# Fitting a minibinder to a DNA repair methyltransferase

An arginine projected from a helix in the middle of the binding site, offering both a positive charge and a long side chain to pack against. It belonged to the target, the methylated-DNA--[protein]-cysteine S-methyltransferase of Desulfurobacterium.

Target sequence: MVTTVVFSFGITATVYHDSNLTVKKVELSAKKGKDSGSEILIGRFKRFESSGKIEGVEIEISKLTPFQQKVLEIVKNIPPGKTVTYKEVAKLINTHPRAVGQALKRNPFPLVIPCHRVVARDGKGGFSAGVKLKKILLHHEKSLLNHFSQAT

Starting minibinder, 89 residues: QSPSEEEILRDFREIARLFQQHPEVYQENEDLFDDLQEALRRFRRKQQGEEEEEEDDYDDDENDEEYMEFLIEEILNTFEEYMRRQQNQ

Structure prediction before any mutation:
């Protein structure tokens, strides 16, 4: 089953899930469109627009390797508007920073597990289509923090 | 000099043989083994003078040999644990 969520910040999430709303994969794109599918999942994913959080969403984590699960478990706890480095994540689980990067590249649940919040310290390297969307997400979260500060 | 490319290639071939014999251990480590294969391909291209610019920002500036040695050690530790479990059944 497929649910489409169109965000105000120019990203569309295509959510693949079963009849129990267990999410099997999330794909991000810059495609335009309209929300469609499960109203429950649309509502939960839309909370990302205002809060940078997605709560109450079940993901199919059991098909991931033990190493992948270890990395994603740390990353899921990084709050909106904050970033950490690959080296910092690697220290927390006593592993190699490059192995962290490869595990995050394979994350099937972007947004639900906020891999975009893990960054290189130097900012050097190549870019891919995923890096462009990463920048959009980080800019959106900075915008949320600024509105939060001005509203108080 | 650091441990040679010859040692890394020997360990890589041994891991490949062990995975053929134990597909269940491969399934638990396929991500790390795929990473090892890619790291080895990149290392050999650099030895031939073929350097390509990286397109992703996931990587830190670590030594390729150090990274491959980490991957080998991590995978081999999994095999050691697996073999212990088989003897304890």
């Amino acid at each position: 089953m497929v649910t489409t969520v169109v965000f105000s910040f120019g990203i569309t999430a295509t959510v693949y899930h079963d009849s129990n709303l267990t999410v099997k994969k999330v794909e991000l794109s810059a495609k335009k469109g309209k929300d469609s599918g499960s109203e429950i999942l649309i509502g939960r994913f839309k909370r990302f627009e205002s809060s940078g959080k997605i709560e109450g969403v079940e993901i199919e984590i059991s098909k991931l390797t033990p190493f992948q699960q270890k990395v994603l478990e740390i990353v899921k706890n990084i709050p909106p508007g904050k970033t950490v480095t690959y080296k910092e994540v690697a220290k927390l689980i006593n592993t190699h920073p490059r192995a962290v990067g490869q595990a995050l590249k394979r994350n099937p649940f972007p947004l639900v597990i906020p891999c975009h919040r893990v960054v290189a310290r130097d900012g050097k390297g190549g870019f891919s289509a995923g890096v462009k969307l990463k920048k959009i997400l980080l800019h959106h979260e900075k915008s949320l923090l600024n509105h939060f500060s001005q509203a108080t | 000099q650091s441990p040679s490319e010859e040692e890394i290639l020997r360990d890589f071939r041994e891991i490949a043989r062990l995975f053929q014999q134990h597909p269940e251990v491969y399934q638990e480590n396929e991500d790390l083994f795929d990473d090892l294969q890619e790291a080895l391909r990149r290392f050999r291209r650099k030895q031939q003078g073929e350097e390509e610019e990286e397109e992703d920002d996931y990587d830190d500036d670590e030594n390729d040999e150090e990274y491959m040695e980490f991957l080998i050690e991590e995978i081999l530790n999994t095999f050691e644990e697996y073999m212990r479990r088989q003897q304890n059944q």

All structures and outcomes described here were predicted by computer, and none was measured. A script chose the substitutions, building each candidate on the best design so far, called the current lead.

In the starting model, that arginine, Arg98, met Asp64 and Tyr67 of the binder's third helix. The binder's second helix lay against target Thr65, Phe67, Gln102 and Arg106, while the acidic loop between these helices reached toward target Tyr86 and Gly126.

## The helices facing target Thr65 and His96

The first candidate combined Ala39Pro in helix 2, Glu54Lys in the loop and Phe70Met in helix 3, and gave a large predicted loss. Binder Phe70 had rested against target Thr95 and His96, Ala39 had grazed target Arg98, and Glu54 had no steady partner. The variant could not be placed reliably. Proline tends to disrupt helices and methionine lacks a flat ring, but the loss could not be assigned to any one substitution.

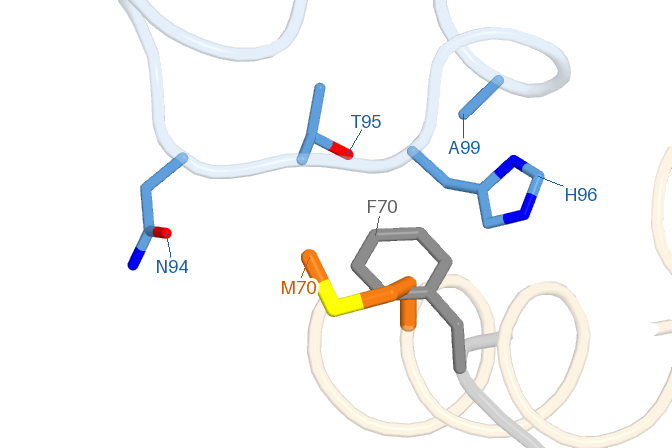
Phe70Met near target Asn94, Thr95, His96 and Ala99, with the old side chain gray, the new one orange and target residues blue. Throughout, dashed lines are the polar contacts of just the one model drawn; the discussion ignores those that don't recur across predictions.

Asp31Ser, alone in helix 2, came out far behind in the prediction. The aspartate had leaned on target Thr65 and hydrogen-bonded to it, and with serine no dependable complex emerged. Serine can form hydrogen bonds too, so the aspartate's reach or charge probably mattered.

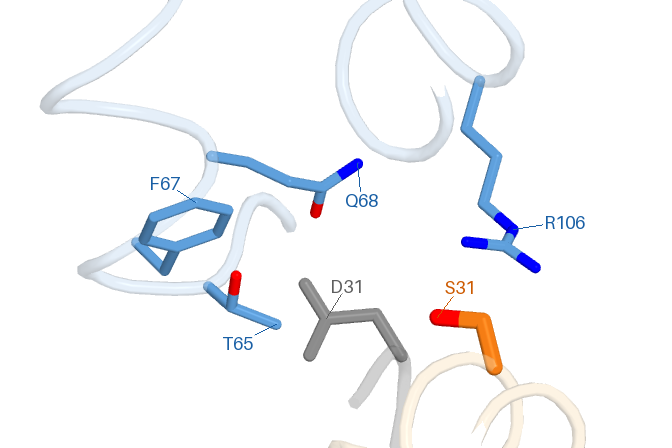
Asp31Ser with target Thr65, Phe67, Gln68 and Arg106.

Pairing Glu28Gln in helix 2 with Glu74Phe in helix 3 produced a predicted gain. Binder Glu28 had only brushed target Thr65 and Pro66, whereas glutamine settled against Pro66. Position 74, previously without a steady contact, now lightly touched target Phe67, although a backbone hydrogen bond between binder Asp56 and target Gly126 disappeared. Uncharged side chains may have suited this fairly nonpolar patch better. Neither substitution was tested alone, and both entered the current lead.

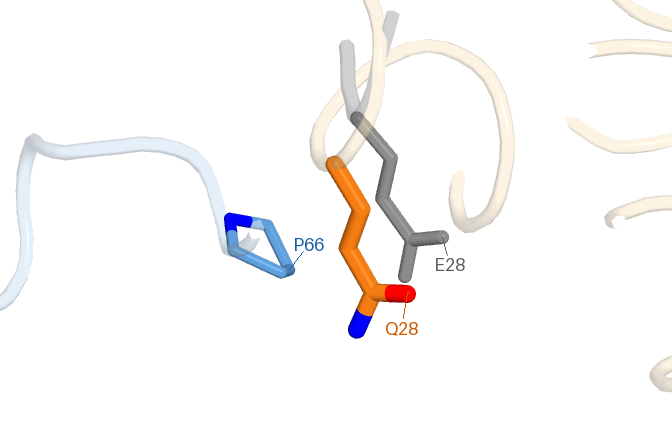
Glu28Gln beside target Pro66.

With Gln27Gly in helix 2, predicted binding was essentially unchanged. Both residues only skimmed target Thr65, suggesting that the glutamine side chain contributed little. The substitution was not kept.

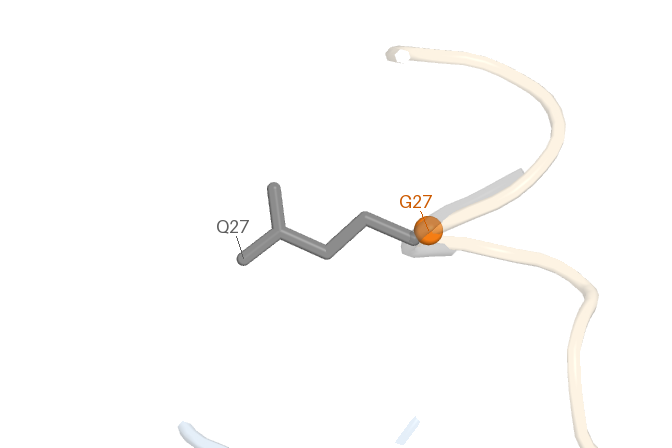
Gln27Gly, with no target residue close enough to draw.

## Helix 3 and the loop around target Arg98

Tyr67His in helix 3 was predicted to bind much more weakly than the current lead. The tyrosine had nestled against target His96, Arg98 and Ala99, and the histidine variant had no trustworthy placement. The smaller, more polar ring probably could not cover the same surface: aromatic residues are not always interchangeable.

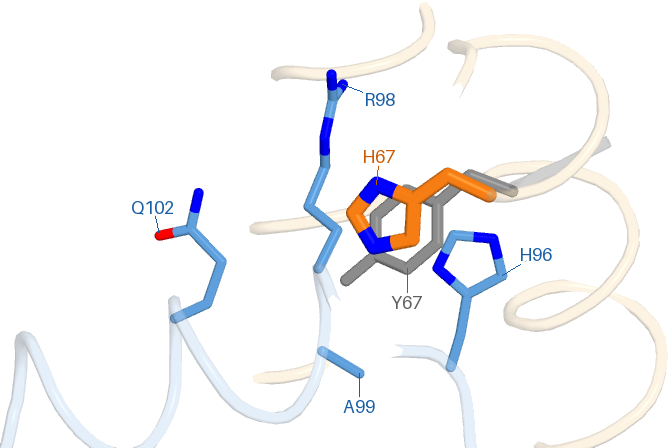
Tyr67His among target His96, Arg98, Ala99 and Gln102.

The loop substitution Glu55Ala came out ahead in the prediction and was carried forward. Neither residue held a steady contact with the target. Nearby, however, binder Tyr58 gained packing against target Phe127 and hydrogen bonds to the backbone of target Phe127 and Ser128. The benefit therefore seemed indirect, perhaps because removing a charge let the very acidic loop settle differently.

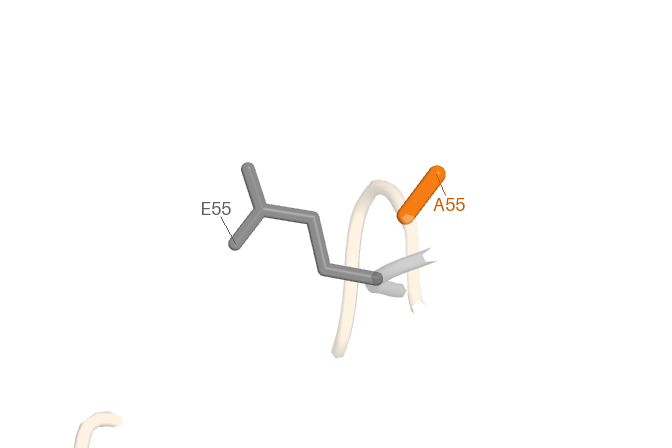
Glu55Ala, with no target residue within drawing range.

Asp64Asn, at the start of helix 3, brought a large predicted loss. The aspartate had formed a salt bridge with target Arg98, and the variant's position on the target was uncertain. Because asparagine keeps nearly the same shape without the charge, the result pointed to the ion pair as the important feature.

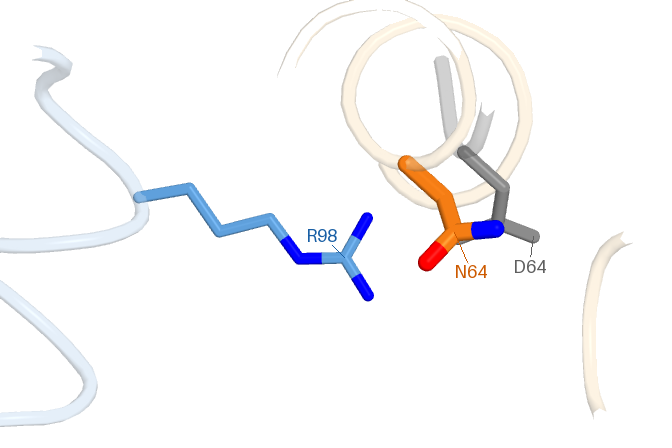
Asp64Asn beside target Arg98, with the variant overlaid on the earlier design's pose.

## Contacts with target Phe67, His96 and Arg106

A candidate carrying Leu32Arg and Asp34Ala in helix 2, plus Phe74Val in helix 3, fell far behind in the prediction. Arginine still lay against target Phe67, as leucine had, and alanine kept a glancing contact with target Arg106. Valine lost the light touch on target Phe67. At target His96, binder Asp61 gave up its hydrogen bond and packing while binder Glu62 gained contact. Placing a charge in a hydrophobic contact was one plausible cost, though it was not isolated.

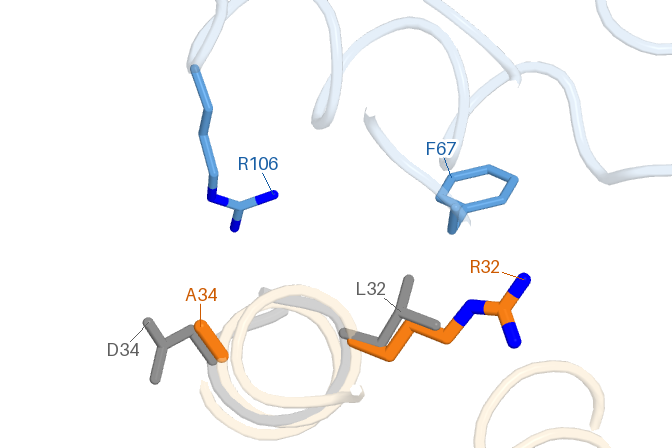
Leu32Arg and Asp34Ala with target Phe67 and Arg106.

When Glu54Lys and Asp61Asn in the loop were joined by Glu66His in helix 3, predicted binding was far weaker. Binder Asp61 had packed against and hydrogen-bonded to target His96, which binder Glu66 also grazed, while position 54 had no steady partner. No reliable arrangement was found for the variant. Every substitution removed a negative charge, which may have reduced attraction to this arginine-rich site.

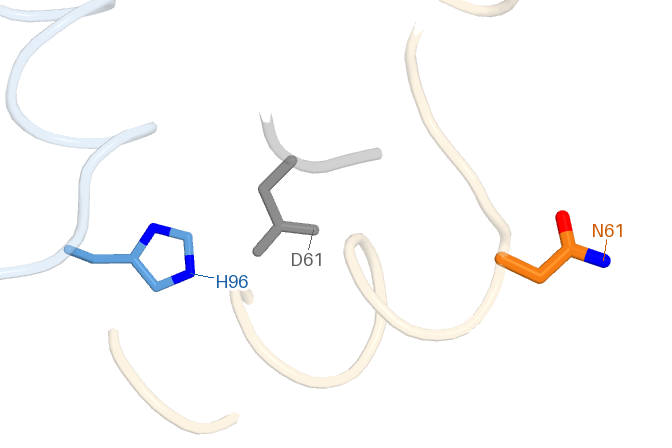
Asp61Asn beside target His96, with the variant superimposed on the earlier design's pose.

Asp35Asn in helix 2 was predicted to bind more tightly and became the current lead. Aspartate had formed a salt bridge with target Arg106 and rested on target Gln102. Asparagine kept the packing and hydrogen-bonded to both. Binder Glu38 and Tyr67 also gained hydrogen bonds to target Gln102, and Tyr67 bonded to the backbone of target Ala99. In exchange, binder Asp31 stopped packing against target Arg106, and binder Tyr58 lost its hydrogen bonds to the target backbone. An amide both donates and accepts hydrogen bonds, which may have suited this polar network, even though the same exchange had fared badly at binder position 64.

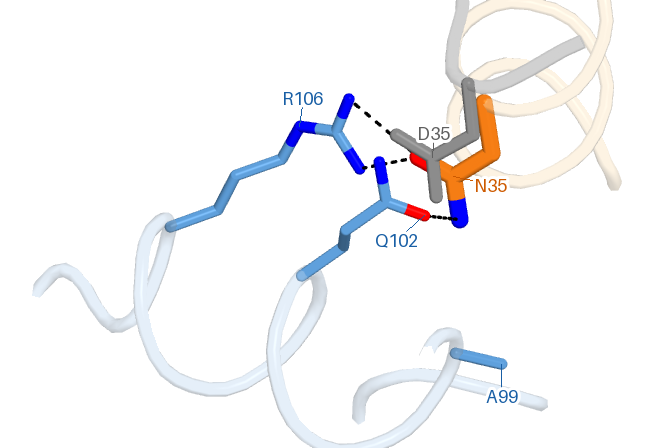
Asp35Asn with target Ala99, Gln102 and Arg106.

Together, Leu32His in helix 2 and Glu54Phe in the loop caused a large predicted loss. Histidine stayed against target Phe67, and position 54 remained unengaged. Binder Asp31 gained contact with target Phe67, while binder Gln28 lost its packing on target Pro66. Both polar replacements of Leu32 had now accompanied large losses, suggesting a preference for a hydrophobic side chain, although neither was tried alone.

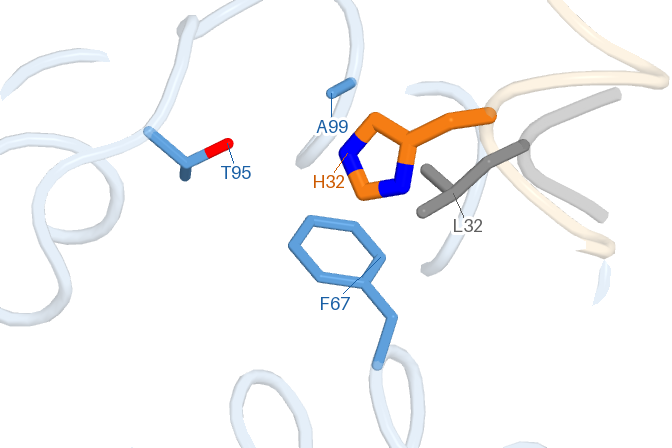
Leu32His near target Phe67, Thr95 and Ala99.

## The acidic loop and the edges of the interface

The loop pair Asp57Gln and Tyr58Asp came out about level in the prediction and was not retained. Position 57 shifted its faint contacts from target Gly125 and Gly126 to Lys124 and Gly125. Binder Tyr58 had packed against target Tyr86 and Arg98, whereas aspartate scarcely reached Tyr86. Either that ring was dispensable or the paired changes offset its loss.

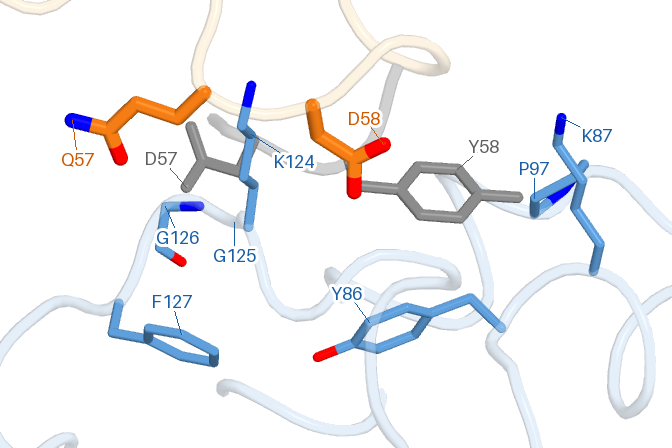
Tyr58Asp and Asp57Gln with target residues including Tyr86, Lys124, Gly125 and Gly126.

Asp56Pro, Asp60Ser and Glu62Asp, all in the loop, yielded a predicted gain and passed into the current lead. Positions 56 and 60 had no steady target contact before or after. Position 62 traded packing on target His96 for a salt bridge with target Arg98. Meanwhile, binder Asp59 gained packing on target Ala120 and a hydrogen bond to the backbone of target Arg121. Proline may have restrained the loop in a useful shape, but the credit belonged to the group.

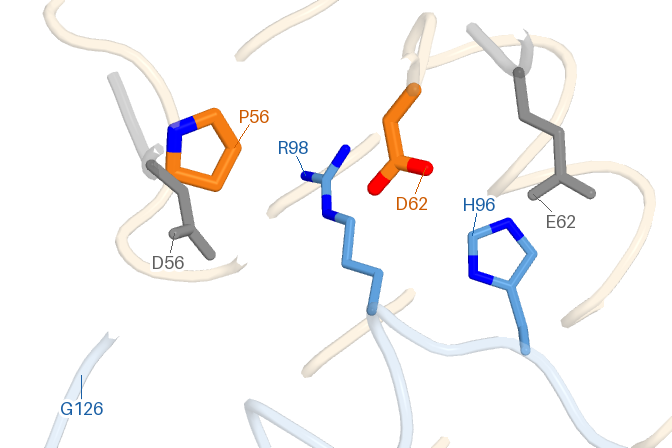
Glu62Asp and Asp56Pro with target His96, Arg98 and Gly126.

Glu54Pro in the loop made no clear difference to predicted binding and was set aside. Neither residue engaged the target steadily. Binder Asp62 left its salt bridge with target Arg98 to pack against and hydrogen-bond to target His96, which lost its hydrogen bond with binder Glu66. The loop apparently had alternative arrangements of similar merit.

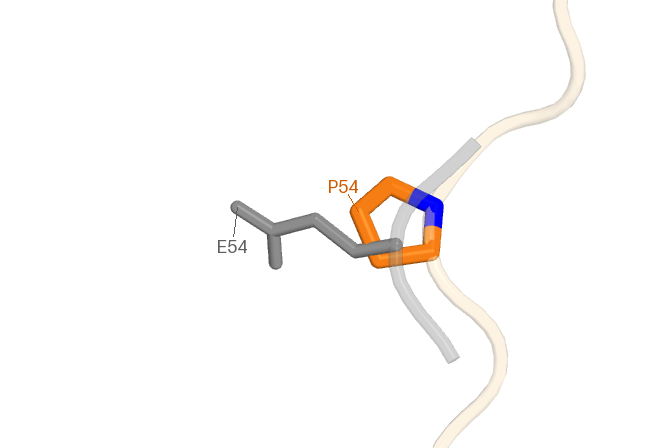
Glu54Pro, with no target residue near enough to show.

Asp34Glu in helix 2, combined with Asn63Ser in the loop, left predicted binding about the same, so the current lead stood. The longer glutamate turned a glancing contact with target Arg106 into a salt bridge, and position 63 remained without a steady partner. Binder Asp62 again exchanged its bridge to target Arg98 for a hydrogen bond to target His96, and binder Glu66 lost its own bond there. These gains and losses may have cancelled.

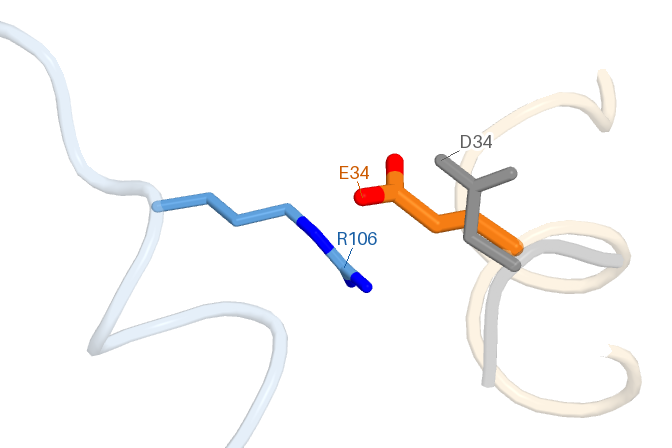
Asp34Glu beside target Arg106.

## The whole interface

The best design overall carried Glu28Gln, Asp35Asn, Glu55Ala, Asp56Pro, Asp60Ser, Glu62Asp and Glu74Phe. It came out far ahead of the starting design in the prediction, with a confidently modelled interface.

Final sequence: QSPSEEEILRDFREIARLFQQHPEVYQQNEDLFDNLQEALRRFRRKQQGEEEEEAPDYDSDDNDEEYMEFLIEFILNTFEEYMRRQQNQ

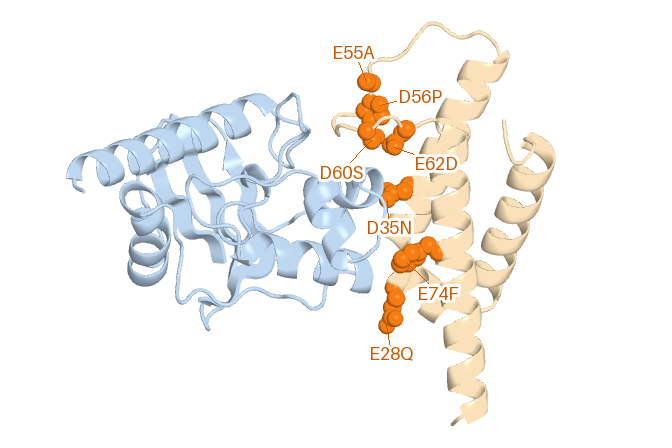
The final complex, with the target pale blue, the binder pale orange and side chains that differ from the start as orange spheres.

The predictions favored a binder with a negative charge at position 64 facing target Arg98, and a tyrosine at 67 spread across target His96, Arg98, Ala99 and Gln102. On helix 2, they favored aspartate at 31 against target Thr65 and a neutral amide at 35 between target Gln102 and Arg106. Combined substitutions gave less direct support for leucine at 32 and phenylalanine at 74 near target Phe67, glutamine at 28 on target Pro66, and phenylalanine at 70 over target Thr95 and His96.

The favored loop had alanine at 55 and fewer unpartnered acids, while presenting Asp59 to target Arg121 and Asp62 to target Arg98. The predictions argued against shortening binder Asp31, neutralizing Asp64 or shrinking the Tyr67 ring. More tentatively, they also discouraged polar residues at 32, proline within helix 2, and stripping the acids that faced target His96.